# Fitting a minibinder to a Streptomyces Fic-family toxin

Our target was the toxin component of a Fic-family toxin-antitoxin system from Streptomyces, possibly a single domain of it. The site was a largely helical surface, with nonpolar side chains bordered by charged ones and a short loop. Every structure and effect here was computed, and none was confirmed by experiment.

Target sequence: MDLHIDVPWILQVAEVAGAADPAPDDYGIPVAAVACHRAELLETPVYEGPYARAAALVHILGRCRWLERSNMAVAAATGVMYLEASGIPVKPTREDAVALRDMLRDPACTTARLATLLQTWPRST

Starting binder, 92 residues: MEEEEEEEEEEEEEKEELMEEALEEYIKEKEKARKAVRELLKFLEERKKNGENGGESEKKIEELVREIENLLLKLNIIVWFALFWDFFEVFQ

Each step edited the incumbent, the best design so far, and was compared with it. Edited residues always belonged to the binder, and their contact partners to the target.

## Step 1. Asn76Arg/Glu89Trp

Asn76 grazed the target's Met81, while Glu89 formed a salt bridge with Arg94. In this variant, the predicted hold on the target was about the same, so the incumbent stayed. Arg76 also just grazed Met81, and Trp89 found no steady partner, suggesting that the salt bridge was dispensable.

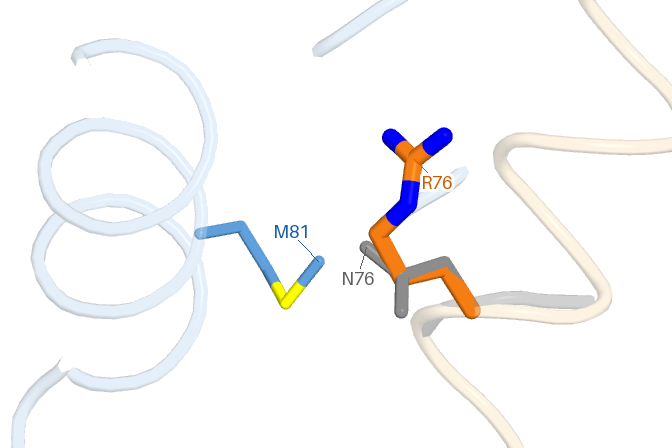
Asn76Arg beside the target's Met81, with the old side chain gray, the new one orange and target residues blue. The close-ups each come from a single predicted structure, whose polar contacts are dashed; some don't hold up in repeat predictions, and the text doesn't count them.

## Step 2. Glu25Tyr/Asn70Tyr

Glu25 had no steady contact, and Asn70 only brushed the target's Gln12. The variant's predicted binding outperformed the incumbent's, and both edits were carried forward. Tyr70 hydrogen-bonded to Asp6 and lay against Pro8, Trp9 and Gln12, while Tyr25 lightly touched Glu15 and Val16. A ring tipped with a hydroxyl plausibly suited that mixed polar and nonpolar patch around Asp6, though this step did not separate the edits.

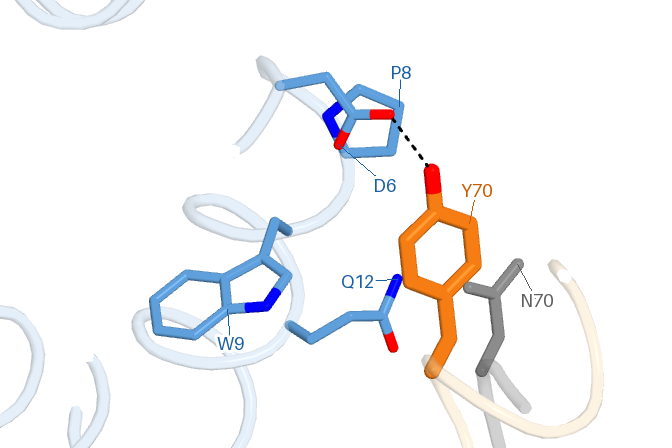
Asn70Tyr with the target's Asp6, Pro8, Trp9 and Gln12.

## Step 3. Ile77Ala

Ile77 rested against the target's Val13, Val16 and Met81. The modelled interaction kept roughly the incumbent's strength, and the edit was set aside. Ala77 still reached Val16 and Met81, while the binder's Leu73 picked up Val13, perhaps compensating for the lost bulk.

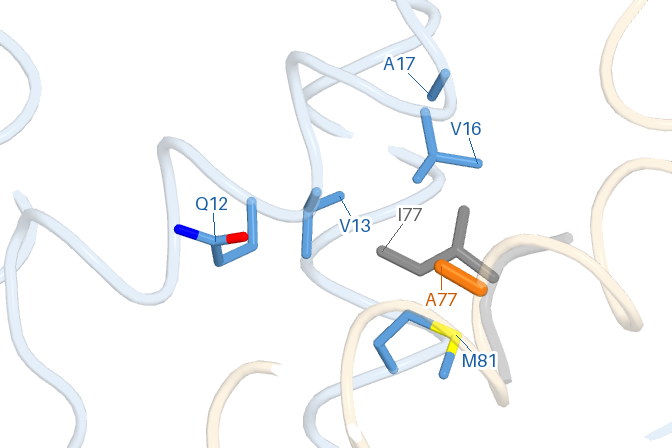
Ile77Ala with the target's Gln12, Val13, Val16 and Met81.

## Step 4. Ile77Trp/Phe91Val

Ile77 still faced Val13, Val16 and Met81, and Phe91 nestled among the target's Met72, Ala73, Ala76, Ala97, Leu100 and Arg101. The predicted hold was far weaker, and no reliable complex emerged. Tryptophan may have crowded its spot, valine may have underfilled its pocket, or both.

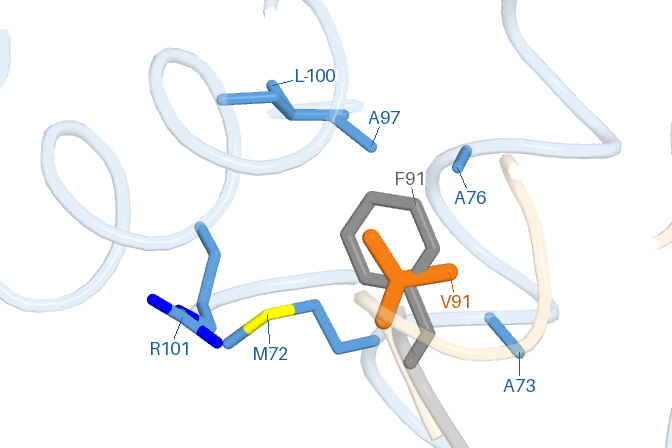
Phe91Val with the target's Met72, Ala73, Ala76, Ala97, Leu100 and Arg101.

## Step 5. Leu73Val/Phe87Tyr

Leu73 touched the target's Trp9, Gln12 and Met81, while Phe87 sat among Ala76, Val80, Pro92, Asp96, Ala97 and Trp121. Predicted binding fell far below the incumbent's, leaving the binder's placement uncertain. Valine's shorter reach or a hydroxyl in mostly nonpolar surroundings could each have been responsible.

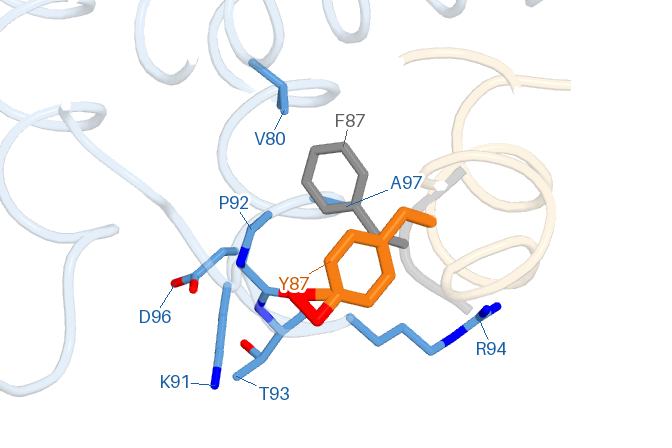
Phe87Tyr with the target's Val80, Pro92, Asp96 and Ala97.

## Step 6. Phe91His

Here Phe91, in the pocket between the target's Met72 and Leu100, was edited alone. The computed interaction lost much of its strength, with no trustworthy arrangement to inspect. Histidine kept a flat ring but was smaller and more polar, so the pocket apparently needed hydrophobic bulk.

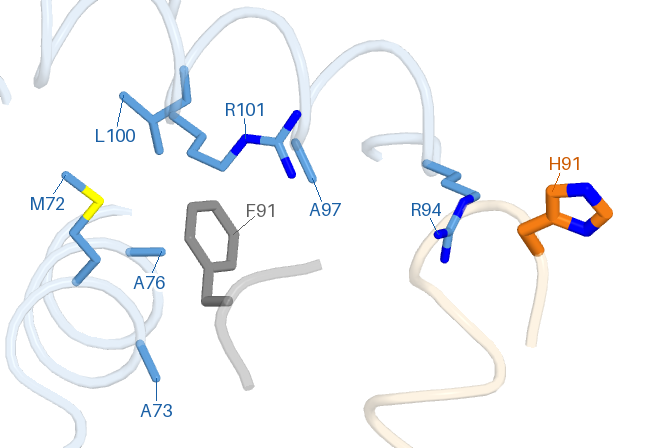
Phe91His, overlaid on the earlier pose, with the target's Met72, Ala76, Ala97 and Leu100.

## Step 7. Leu73Ala/Val90Asn

Leu73 met the target's Trp9, Gln12 and Met81, and Val90 lay against Arg94, Ala97, Val98 and Arg101. The expected hold was much weaker, and the binder could not be placed with confidence. Both edits gave up hydrophobic surface, a likely cost that could not be divided between them.

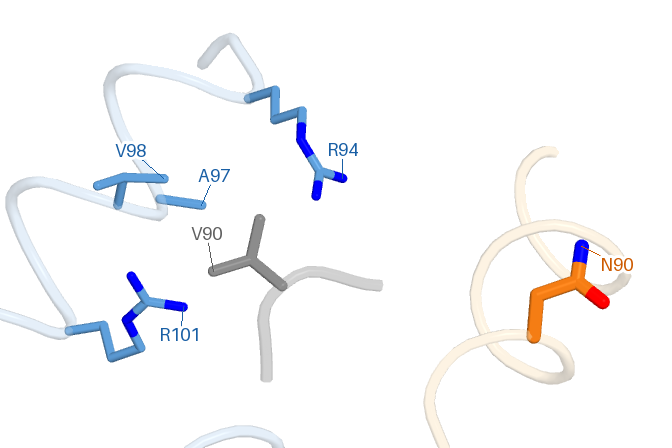
Val90Asn, overlaid on the earlier pose, with the target's Arg94, Ala97, Val98 and Arg101.

## Step 8. Leu83Gln/Phe84Asn

Leu83 had no steady partner, while Phe84, in a binder loop, leaned on the target's Lys91. The variant's predicted binding surpassed the incumbent's, and both edits were kept. Asn84 hydrogen-bonded to Lys91, and Gln83 grazed it. Polar amides probably suited this charged edge better than greasy side chains, although neither edit was tested alone.

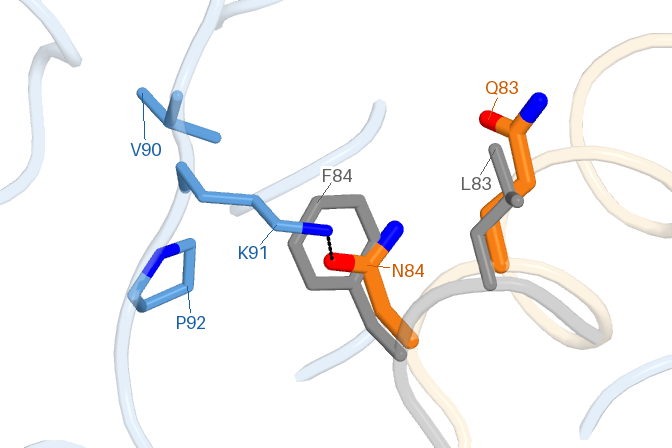
Leu83Gln/Phe84Asn with the target's Val90, Lys91 and Pro92.

## Step 9. Phe81Leu/Phe87His

Phe81 covered the target's Ala17 and Ala77, and Phe87 occupied the hollow around Ala76, Pro92 and Trp121. The modelled interaction lost strength against the incumbent. Leu81 touched Val16 and Ala17, while His87 lay against Thr93 and Arg94 and hydrogen-bonded to the backbone of Pro92. That bond seemingly did not repay the lost nonpolar contacts, and the binder's Asn84 also let go of Lys91.

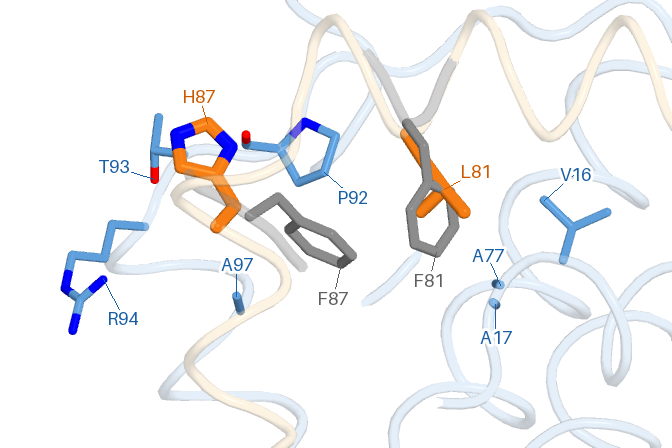
Phe81Leu/Phe87His with the target's Val16, Ala17, Pro92, Thr93 and Arg94.

## Step 10. Leu73Glu/Ile78Phe

Leu73 lay against the target's Trp9 and Gln12, and Ile78 against Val16. The predicted hold was far weaker, and the model settled on no dependable complex. Burying a charge beside Trp9 may have been costly, but the larger ring at 78 could also have interfered.

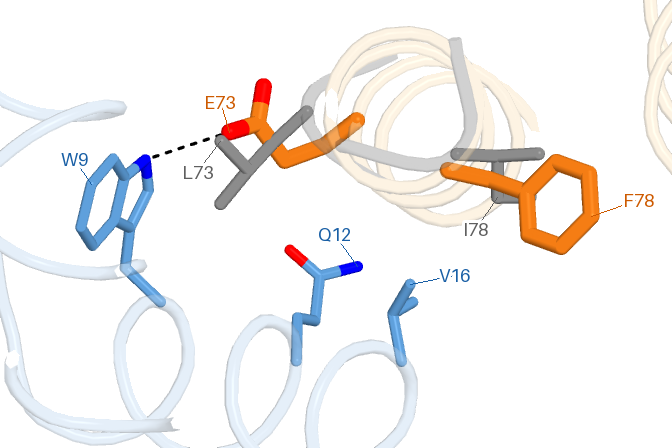
Leu73Glu/Ile78Phe with the target's Trp9, Gln12 and Val16.

## Step 11. Asp86Asn

Asp86 made only slight contact with the target's Arg94. Predicted binding paralleled the incumbent's, and the edit was not adopted. Asn86 made a backbone hydrogen bond to Arg94, while the binder's Asn84 lost its bond to Lys91. The negative charge at 86 seemed to matter little.

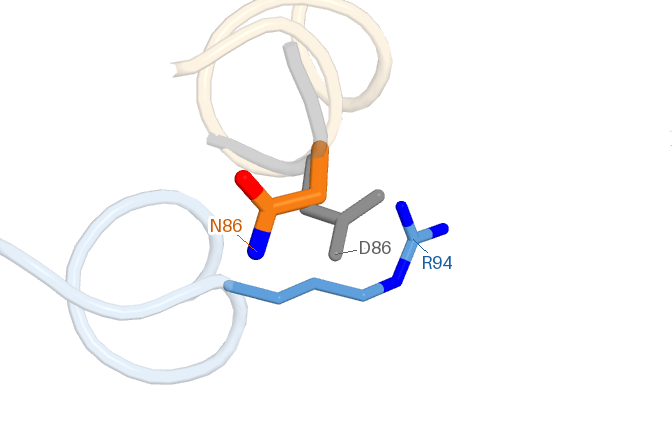
Asp86Asn with the target's Arg94.

## Step 12. Ile77Ala

This edit returned in a binder now carrying Gln83 and Asn84, where Ile77 touched the target's Gln12, Val13, Val16 and Met81. The computed interaction gained strength, and the variant became the incumbent. Ala77 retained Val16 and Met81, the binder's Leu73 added Val13 and Met81, and its Lys74 hydrogen-bonded to Gln12. A smaller side chain may have let the helix settle closer, though the contacts did not fully explain why it had been neutral in step 3.

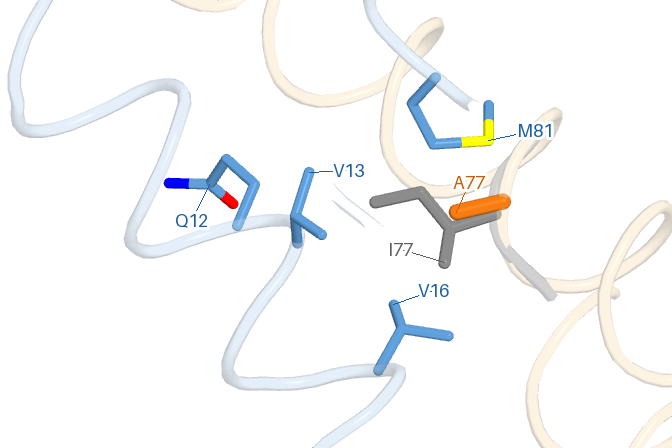
Ile77Ala with the target's Gln12, Val13, Val16 and Met81.

## Step 13. Asn84Glu/Phe87Asp

Asn84 hydrogen-bonded to the target's Lys91, and Phe87 contacted Ala76, Pro92, Ala97 and Trp121. The expected hold weakened sharply, with no credible docking. A carboxylate in the nonpolar hollow was the likelier culprit, but Glu84 could not be cleared.

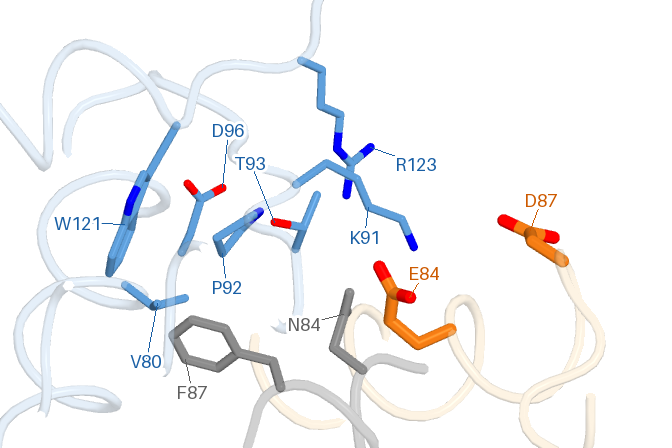
Asn84Glu/Phe87Asp, overlaid on the earlier pose, with the target's Lys91, Pro92, Asp96 and Trp121.

## Step 14. Ile78Thr/Phe88Val

Ile78 rested on the target's Val16, and Phe88 on Ala76 and Ala77. The variant's predicted binding underperformed the incumbent's. Thr78 scarcely reached Val16, Val88 had no steady contact, and the binder's Lys74 lost its bond to Gln12. The smaller side chains probably left nonpolar surface uncovered.

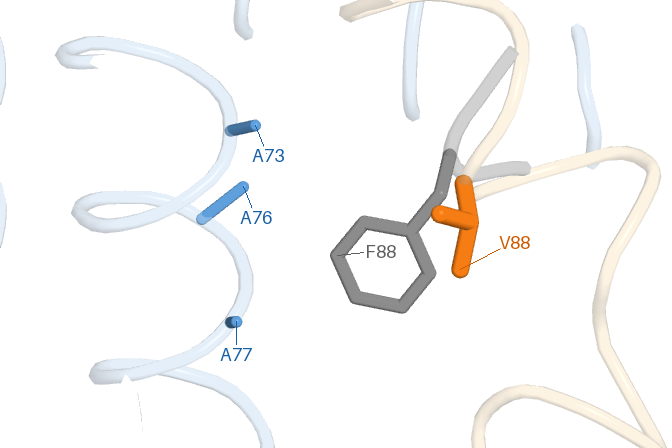
Phe88Val with the target's Ala73, Ala76 and Ala77.

## Step 15. Tyr70Gln

Tyr70 hydrogen-bonded to the target's Asp6 and spread across Pro8, Trp9 and Gln12. The modelled interaction lost a great deal of strength. Gln70 merely skimmed Pro8 and Gln12, without the bond to Asp6. This lone edit supported a major role for Tyr70 in step 2, since an amide apparently could not replace its ring and hydroxyl.

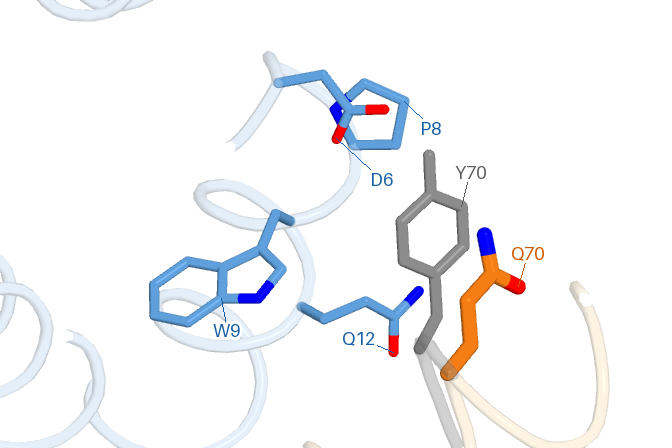
Tyr70Gln with the target's Asp6, Pro8, Trp9 and Gln12.

## Step 16. Glu17Lys/Glu52Gly

Neither Glu17, in the binder's first helix, nor Glu52, in a loop, had a steady target contact. The predicted hold was essentially unchanged, and the incumbent stood. The replacements also lacked partners, which likely explained the indifference.

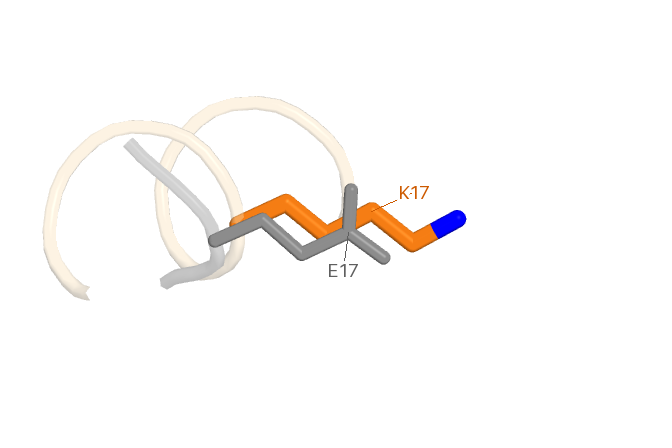
Glu17Lys, with no target residue close enough to be drawn.

## Step 17. Trp80Phe

Trp80 lay against the target's Val80, Glu84 and Pro92, and hydrogen-bonded to Glu84. Predicted binding roughly matched the incumbent's, so tryptophan stayed. Phe80 lost the hydrogen bond but added the target's Met81 and Val90, apparently an even trade.

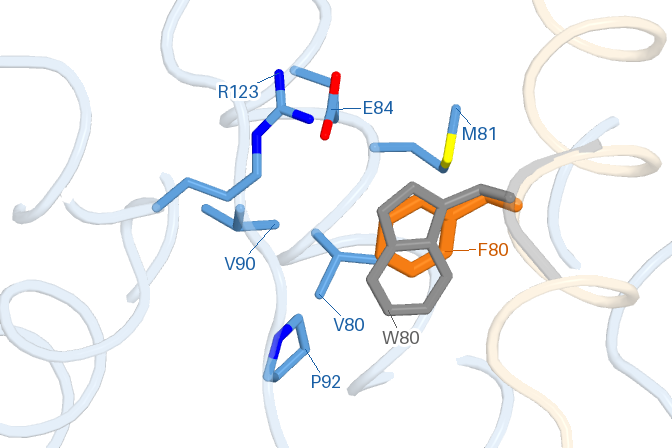
Trp80Phe with the target's Val80, Met81, Glu84, Val90 and Pro92.

## Step 18. Val90Gly

The binder's Val90 fitted against the target's Arg94, Ala97, Val98 and Arg101. The computed interaction lost strength against the incumbent. Gly90 made a backbone hydrogen bond to Arg101, but the side-chain contacts vanished, as did the bond from the binder's Asp86 to Arg94. Lost hydrophobic contact and a more flexible helix were both plausible reasons.

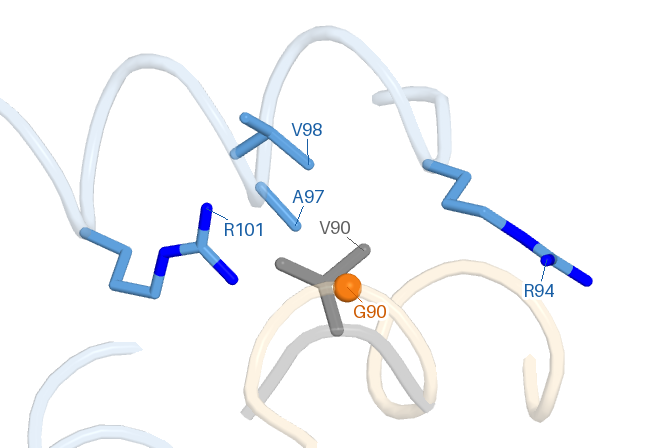
Val90Gly with the target's Arg94, Ala97, Val98 and Arg101.

## What this target wanted

The best design came from step 12 and carried Glu25Tyr/Asn70Tyr/Ile77Ala/Leu83Gln/Phe84Asn. Its predicted binding was far better than the starting binder's, with a confidently modelled interface.

Best design: MEEEEEEEEEEEEEKEELMEEALEYYIKEKEKARKAVRELLKFLEERKKNGENGGESEKKIEELVREIEYLLLKLNAIVWFAQNWDFFEVFQ

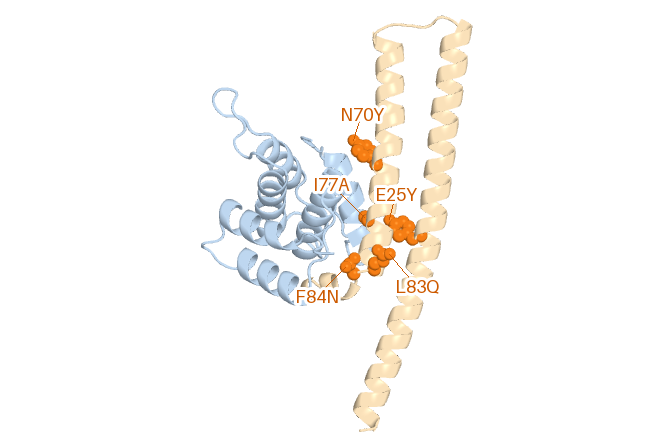
The whole final complex, with the target pale blue, the binder pale orange and side chains that differ from the start as orange spheres.

The predictions favored aromatic anchors on the binder: Tyr70 beside the target's Asp6 and Trp9, and Phe91 in the pocket by Met72 and Leu100. They also favored keeping the binder's hydrophobic Val90 and, on the weaker evidence of paired edits, Leu73, Ile78, Phe81, Phe87 and Phe88.

Binder position 77 did best with a small alanine, depending on context, while 80 accepted either tryptophan or phenylalanine. Polar amides at 83 and 84 together suited the target's Lys91, and the binder's charges at 86 and 89 appeared optional.

What the predictions disfavored was shrinking the nonpolar core or putting polar or charged groups into it, even when a new hydrogen bond came in exchange.